Mutating a nanobody against a Papaver ubiquitin-like protein

The surface this nanobody covers is a stretch of beta sheet with exposed aromatic rings, bordered by a helix carrying both hydrophobic and basic side chains. It belongs to a ubiquitin-like domain-containing protein from Papaver. All structures and outcomes here are computed predictions, untested by experiment.

Target: MSGNPGEATEHAGFISLKIKSNDGIEVFFWTKRNIKLLKLMIAYCDRKELDINTIVFLMDGTAIKAEQTPDELQLEDGDEIDAFEQQI

Starting nanobody: QVQLQESGGGLVQPGGSLRLSCAASGSISGDALMGWYRQAPGKQREPVAISDDGGTTYYAEPVKGRFTISRDNAQNKVYLQMNSLKPEDTAVYYCWLQDEETLRESWGQGTQVTVSS

In silico complex, binder last:
Amino acid sequence: MSGNPGEATEHAGFISLKIKSNDGIEVFFWTKRNIKLLKLMIAYCDRKELDINTIVFLMDGTAIKAEQTPDELQLEDGDEIDAFEQQI
Amino acid sequence: QVQLQESGGGLVQPGGSLRLSCAASGSISGDALMGWYRQAPGKQREPVAISDDGGTTYYAEPVKGRFTISRDNAQNKVYLQMNSLKPEDTAVYYCWLQDEETLRESWGQGTQVTVSS
């Protein structure tokens, strides 16, 4: 019982984050834990052909700020972010 | 701009193997993610396998243990070894690259993989 598959801090790679819209479709992105989440928001809106100014991103019901990182939010591999269209 | 060129697709019987190759050219950041997505008829494009330049990998659950991704960072190439192929692996396979700093994506034109007896 040696070995620890989840130990690779020296080889810190990317995590997968699931972004779910209200239509139930899930989209996956792979990002490092120290990237600004603005980059993820832009990439999501670009892939979905959405206007970033009309979308709010939530984790556990709380809006995510563009300058936050996965590390600051303690996001883990496989975690879910909700994306909702916001009324102006 | 990054250009991606896939090769190695084809027709194979169930249980067979194929090896996909992809060459990336153009202005590539050193830490780009590279990998493979696939799209079966009537389905959304889905991730299959992804690797960073340091050897960290992700595999979609249906392909774990059967597919192996590898990279040649010196030549900016990525490979997908596909073993124990099943009919449900039939899809167009797309090479994919993501810039780590901007998350900008680049896609190949796709190569068809067909698994049928």
């Amino acid at each position: 019982m040696s070995g620890n598959p989840g130990e690779a801090t020296e080889h810190a790679g990317f995590i997968s984050l699931k972004i779910k819209s209200n239509d139930g479709i899930e989209v996956f992105f792979w990002t490092k834990r120290n990237i600004k989440l603005l980059k993820l928001m832009i990439a999501y809106c670009d892939r979905k052909e959405l206007d970033i100014n009309t979308i709010v991103f939530l984790m556990d019901g709380t809006a995510i700020k563009a300058e936050q990182t996965p590390d600051e939010l303690q996001l883990e591999d496989g975690d879910e972010i909700d994306a909702f269209e916001q009324q102006i | 701009q990054v250009q991606l060129q896939e090769s190695g697709g084809g027709l194979v019987q169930p249980g067979g193997s194929l090896r996909l190759s992809c060459a990336a050219s153009g202005s590539i950041s050193g830490d780009a993610l590279m990998g493979w997505y696939r799209q079966a008829p009537g389905k959304q494009r889905e991730p299959v396998a992804i690797s960073d330049d340091g050897g960290t990998t992700y595999y979609a659950e249906p392909v774990k243990g059967r597919f192996t991704i590898s990279r040649d960072n010196a030549q900016n190439k990525v490979y997908l070894q596909m073993n124990s192929l099943k009919p449900e692996d039939t899809a167009v396979y797309y090479c994919w690259l993501q810039d780590e700093e901007t998350l900008r994506e680049s896609w190949g034109q796709g190569t068809q993989v067909t698994v049928s007896s």

At the start, binder L33, P47, I50, D52 and Y58 gather around target F14 and W30, and binder Q98 hydrogen-bonds to the W30 backbone. In CDR3, L103 rests against target I35, K39 and L40, while E100 and E105 form salt bridges with target K32 and R47, respectively.

Round 1. The variant with D52L in CDR2 and E105Q in CDR3 seems, as modelled, to bind more strongly than the starting design. Binder D52 touches only target F14, whereas leucine spans F14 and W30. Q105 trades the salt bridge to target R47 for a hydrogen bond, bonds to the target F28 backbone and lies against F29. The binder also shifts, so neither mutation can take sole credit. Both carry forward in the current lead.

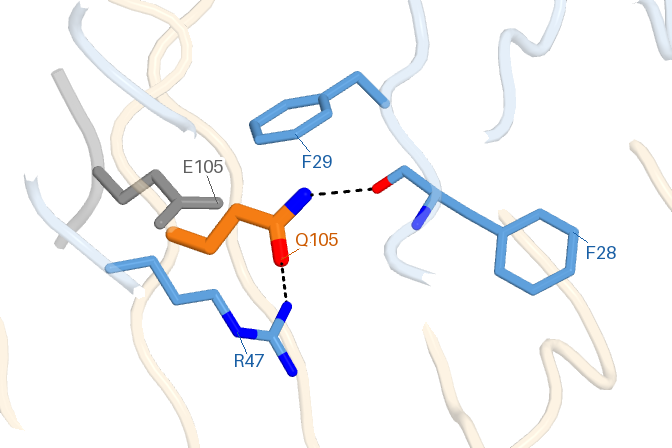
E105Q with target F28, F29 and R47, showing the old side chain in gray, the new one in orange and target residues in blue. In every panel, a dashed line is a polar contact in that particular model; the text goes by what most predictions agree on, which may be fewer bonds.

Round 2. Y58L, in CDR2, puts the binder on par with the current lead in predicted binding. Leucine keeps the tyrosine's contact with target W30 and adds H11, while binder L52 exchanges W30 for H11. An aromatic ring looks dispensable here. The lead keeps Y58.

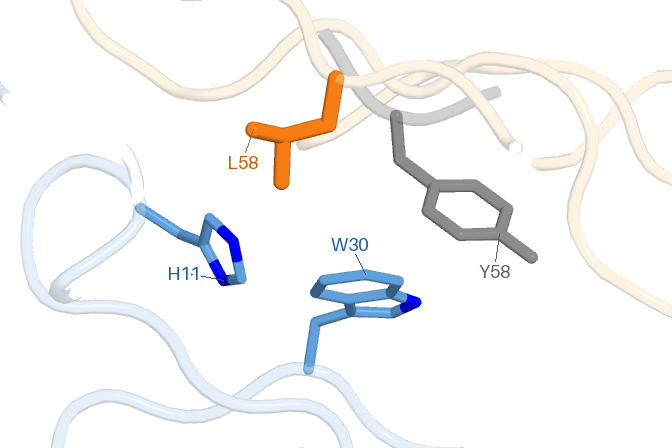
Y58L beside target H11 and W30.

Round 3. The binder with L103A is a comparable predicted hit to the current lead. Alanine loses target I35 but still reaches F29, K39 and L40, where strand meets helix. A backbone hydrogen bond to target K39 passes from binder E101 to E100, suggesting that CDR3 adjusts around the smaller residue. L103 stays.

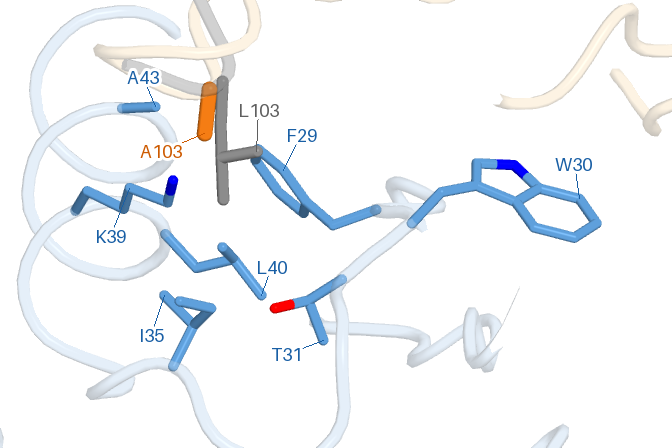
L103A among target F29, I35, K39 and L40.

Round 4. When L52R enters the current lead, computed binding is essentially unchanged. Arginine keeps target F14, gives up W30 and brings a positive charge near K32, while binder D53 loses its F14 contact. The long aliphatic stem of arginine may stand in for leucine well enough to make this tolerable. The mutation is not kept.

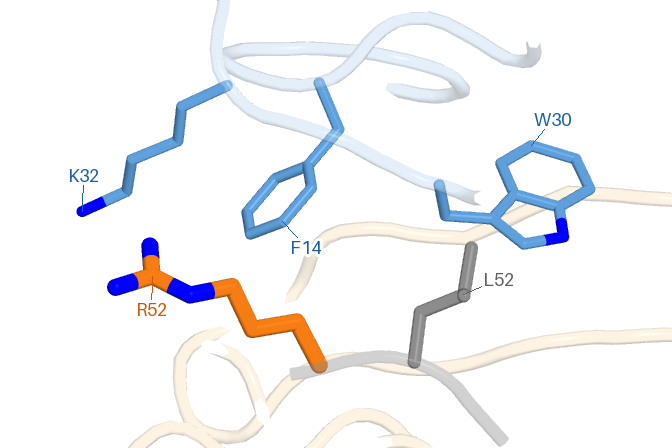
L52R with target F14, W30 and K32.

Round 5. The G54E plus Q105F variant appears in the prediction to bind less strongly than the current lead. Position 54, in CDR2, has no steady target contact either way. F105 lies against target V27, F29 and R47 but cannot make the glutamine's hydrogen bonds to R47 and the F28 backbone. Their loss is the likelier cause, although G54E is not tested alone. Both are dropped.

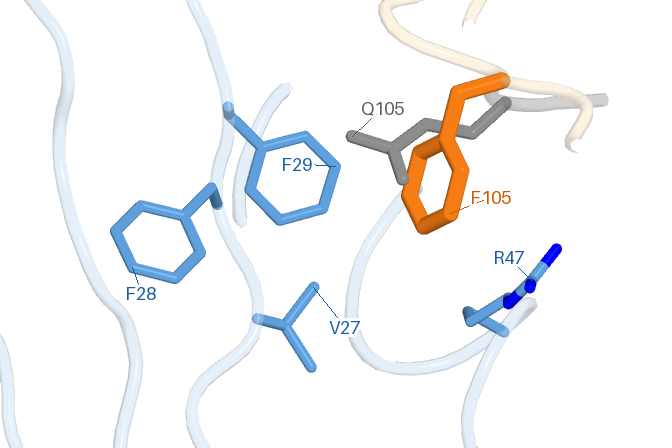
Q105F beside target V27, F28, F29 and R47.

Round 6. Y58L with Q98L is expected to make the binder far inferior to the current lead. No reliable pose emerges, so new contacts cannot be read. Since Y58L alone is neutral in round 2, suspicion falls on Q98L in CDR3, or on the combination: a leucine side chain cannot hydrogen-bond to the target W30 backbone. The lead stands.

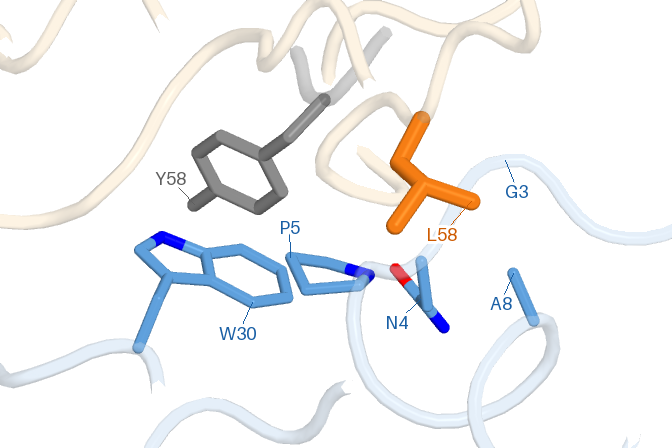
Y58L with target G3, N4, P5, A8 and W30.

Round 7. The binder with I50V, W96L and L103W comes out as a weaker predicted hit than the current lead. V50 keeps target W30 and adds F14, and W103 trades target I35 for T31 and A43. However, L96 only grazes target W30, which the tryptophan lies against. The pose moves, and framework Q44 loses its bonds to the target G24 and E26 backbone while gaining one to K18. Thinner packing around W30 may contribute, but the effects cannot be separated. None is kept.

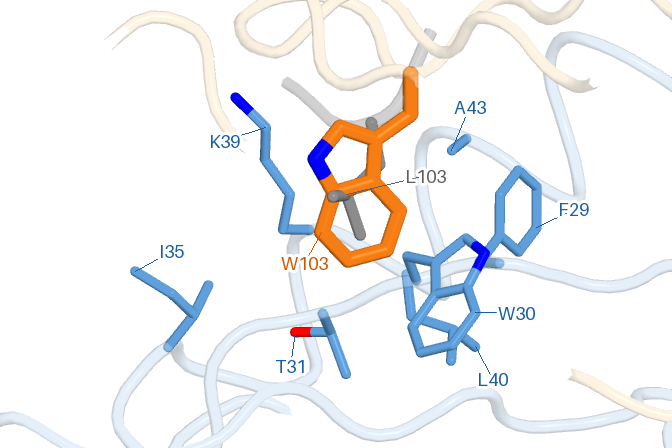
L103W among target F29, T31, I35, K39, L40 and A43.

Round 8. When L33K is introduced into CDR1, modelled binding falls far below that of the current lead. Lysine still touches target F14, as leucine does, but binder Y37 and Q44 lose hydrogen bonds to target W30 and the E26 backbone. The likely trouble is the cost of partly burying a charge against an aromatic patch. L33 stays.

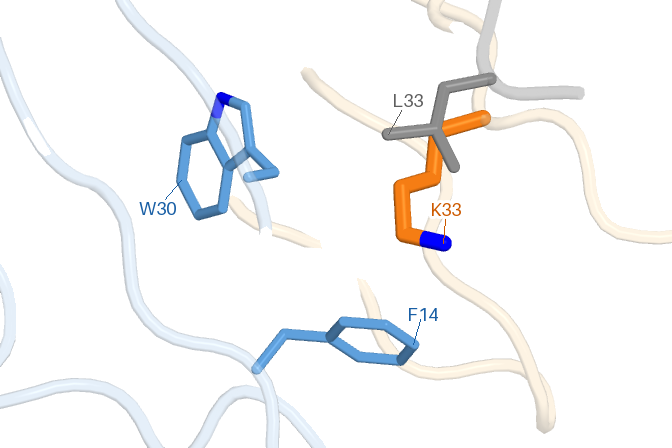
L33K next to target F14 and W30.

Round 9. It seems from the prediction that the L33E, I50T and L52A variant binds much less strongly than the current lead. All three new residues still touch target F14, W30 or both, but the binder shifts, and its Y37 and W96 lose their hold on W30. Replacing large hydrophobic residues with charged, polar and small ones probably covers the rings poorly. The set is discarded.

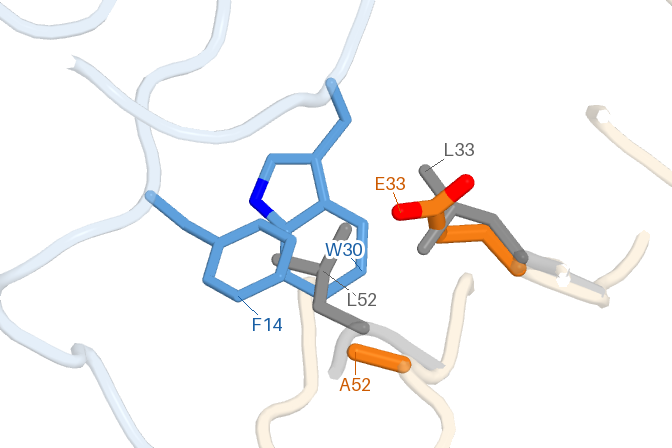
L52A and L33E with target F14 and W30, the old binder laid onto the new pose.

Round 10. In computed binding, I50P, L52P and L103I make the binder inferior to the current lead. I103 retains the leucine's partners and adds target A43, and P50 still meets target W30. P52, though, only brushes target H11 and F14, the pose shifts, and binder Y37 loses its bond to W30. Two prolines may distort CDR2, although neither is isolated. The lead is unchanged.

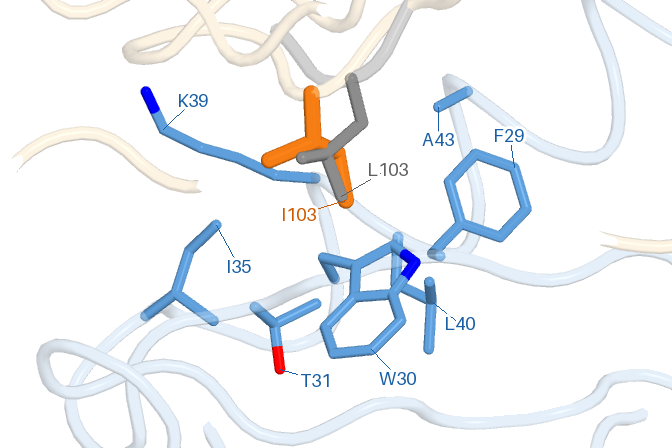
L103I among target F29, I35, K39, L40 and A43.

Round 11. The binder with L33Q, I50E and Y58L is predicted to be a far weaker hit than the current lead. In the lead these positions cover target F14 and W30, whereas the variant cannot be placed with confidence. With Y58L tolerated alone, the polar residues at 33 and 50 are the likelier problem. Nothing carries forward.

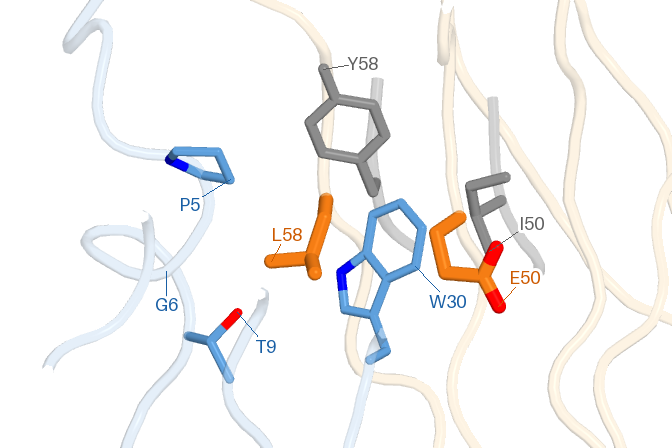
Y58L and I50E with target P5, G6, T9 and W30.

Round 12. When D53Q, E100M and L103Y go into the current lead, predicted binding improves. Binder D53 and E100 each touch target F14 and form a salt bridge with K32, and their neutral replacements keep the F14 contact. Y103 gives up target I35 but both touches and hydrogen-bonds to T31. That fit may outweigh the lost charge pairs, though the credit belongs to the set. All three join the lead.

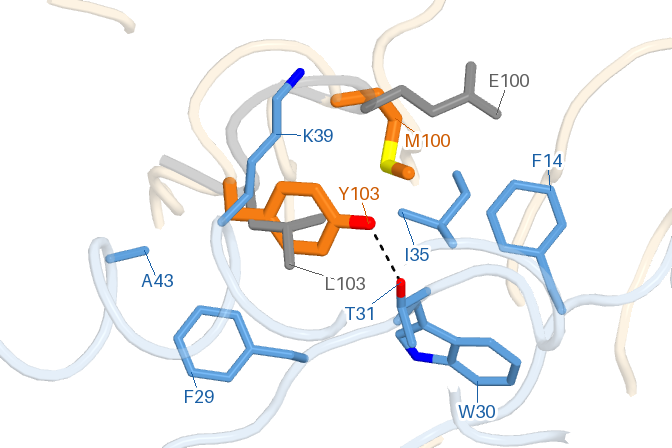
L103Y and E100M with target F14, F29, T31, I35 and K39.

Round 13. The Y58D variant seems, as computed, to bind more strongly than the current lead. Where tyrosine leans on target W30, aspartate hydrogen-bonds to it and touches target M1 and H11. Framework Y37 gains packing against W30, and Q44 regains its bond to the target E26 backbone. A carboxylate suits the indole NH, apparently enough to offset the nearby negative charge of target D77. D58 is carried forward.

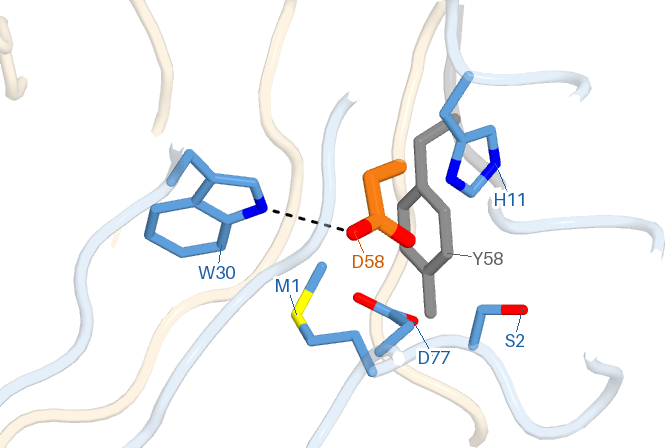
Y58D with target M1, H11, W30 and D77.

Round 14. M100L is predicted to make the binder far inferior to the current lead. Both side chains touch target F14. Elsewhere, binder Y37 and P47 lose target W30 while D58 gains packing there, and Q44 loses its bond to target E26. Branched leucine may fit less easily than flexible methionine or the earlier glutamate, but the contacts do not explain so large a drop. M100 stays.

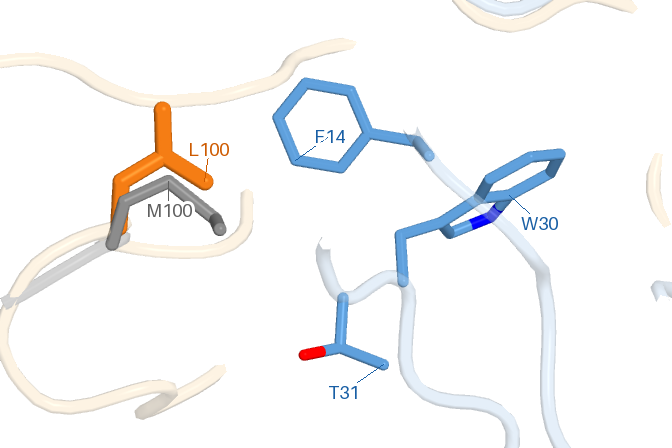
M100L beside target F14, W30 and T31.

Round 15. The binder with T56P and D58F, both in CDR2, is a weaker modelled hit than the current lead. Position 56 moves from target H11 to A12. F58 lies against target W30 but gives up the hydrogen bond, along with M1 and H11. This plausibly undoes the gain of round 13, though the proline may also cost something. Both are rejected.

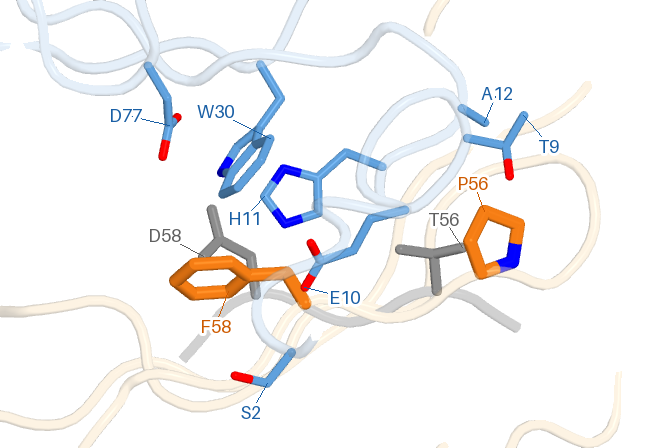
D58F and T56P with target H11, A12, W30 and D77.

Round 16. When L33I, T57P and Q98Y are introduced into the current lead, expected binding is greatly weakened. There is no dependable pose to inspect. In the lead, L33 covers target F14 and W30, the T57 backbone bonds to target H11, and Q98 bonds to the target W30 backbone. Any of these could be disrupted, though replacing Q98 echoes round 6. None is kept.

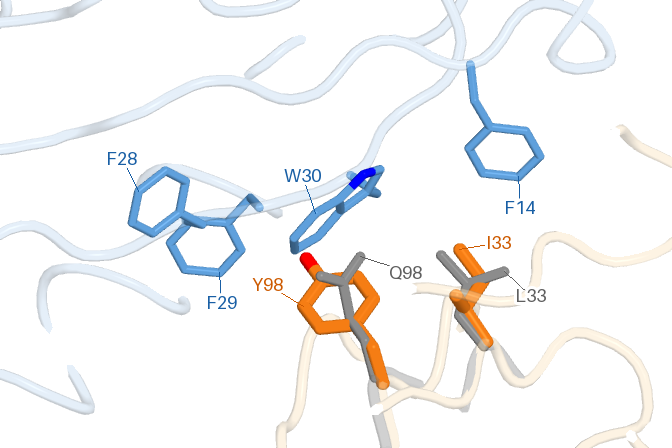
Q98Y and L33I with target F14, F28, F29 and W30, the variant laid onto the earlier design's pose.

The best design is the lead from round 13, carrying D52L, D53Q, Y58D, E100M, L103Y and E105Q. It has a confidently modelled interface and is predicted to bind far better than the start.

Final nanobody: QVQLQESGGGLVQPGGSLRLSCAASGSISGDALMGWYRQAPGKQREPVAISLQGGTTDYAEPVKGRFTISRDNAQNKVYLQMNSLKPEDTAVYYCWLQDMETYRQSWGQGTQVTVSS

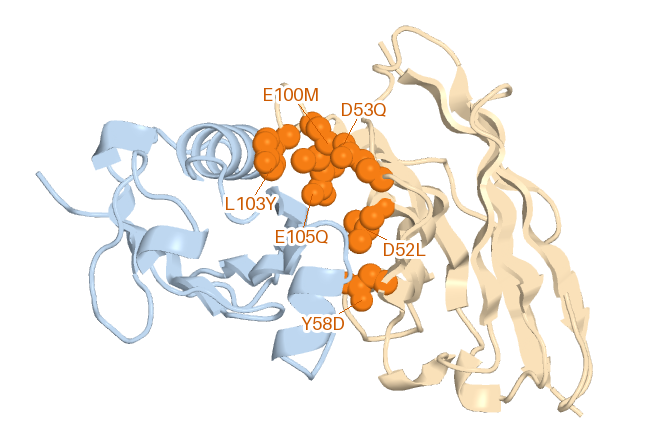
The final complex, with the target in pale blue, the binder in pale orange and side chains that differ from the start as orange spheres.

For this target, the predictions favor hydrophobic cover over F14 and W30, supplied by binder L33, I50, L52, W96 and M100. Around that cover they favor well-placed hydrogen bonds: binder Q98 and Q105 to the target strand backbone, D58 to target W30, and Y103 to target T31. Of the retained mutations, only Y58D shows a gain in isolation. Binder position 52 tolerates arginine and 103 tolerates alanine, and the salt bridges to target K32 and R47 appear replaceable.

The predictions argue most directly against lysine at binder position 33 and leucine at 100. From combined mutations, and so less certainly, they also disfavor polar residues at 33 and 50, prolines in CDR2, a smaller residue at 96, and hydrophobic or aromatic replacements for the glutamines at 98 and 105.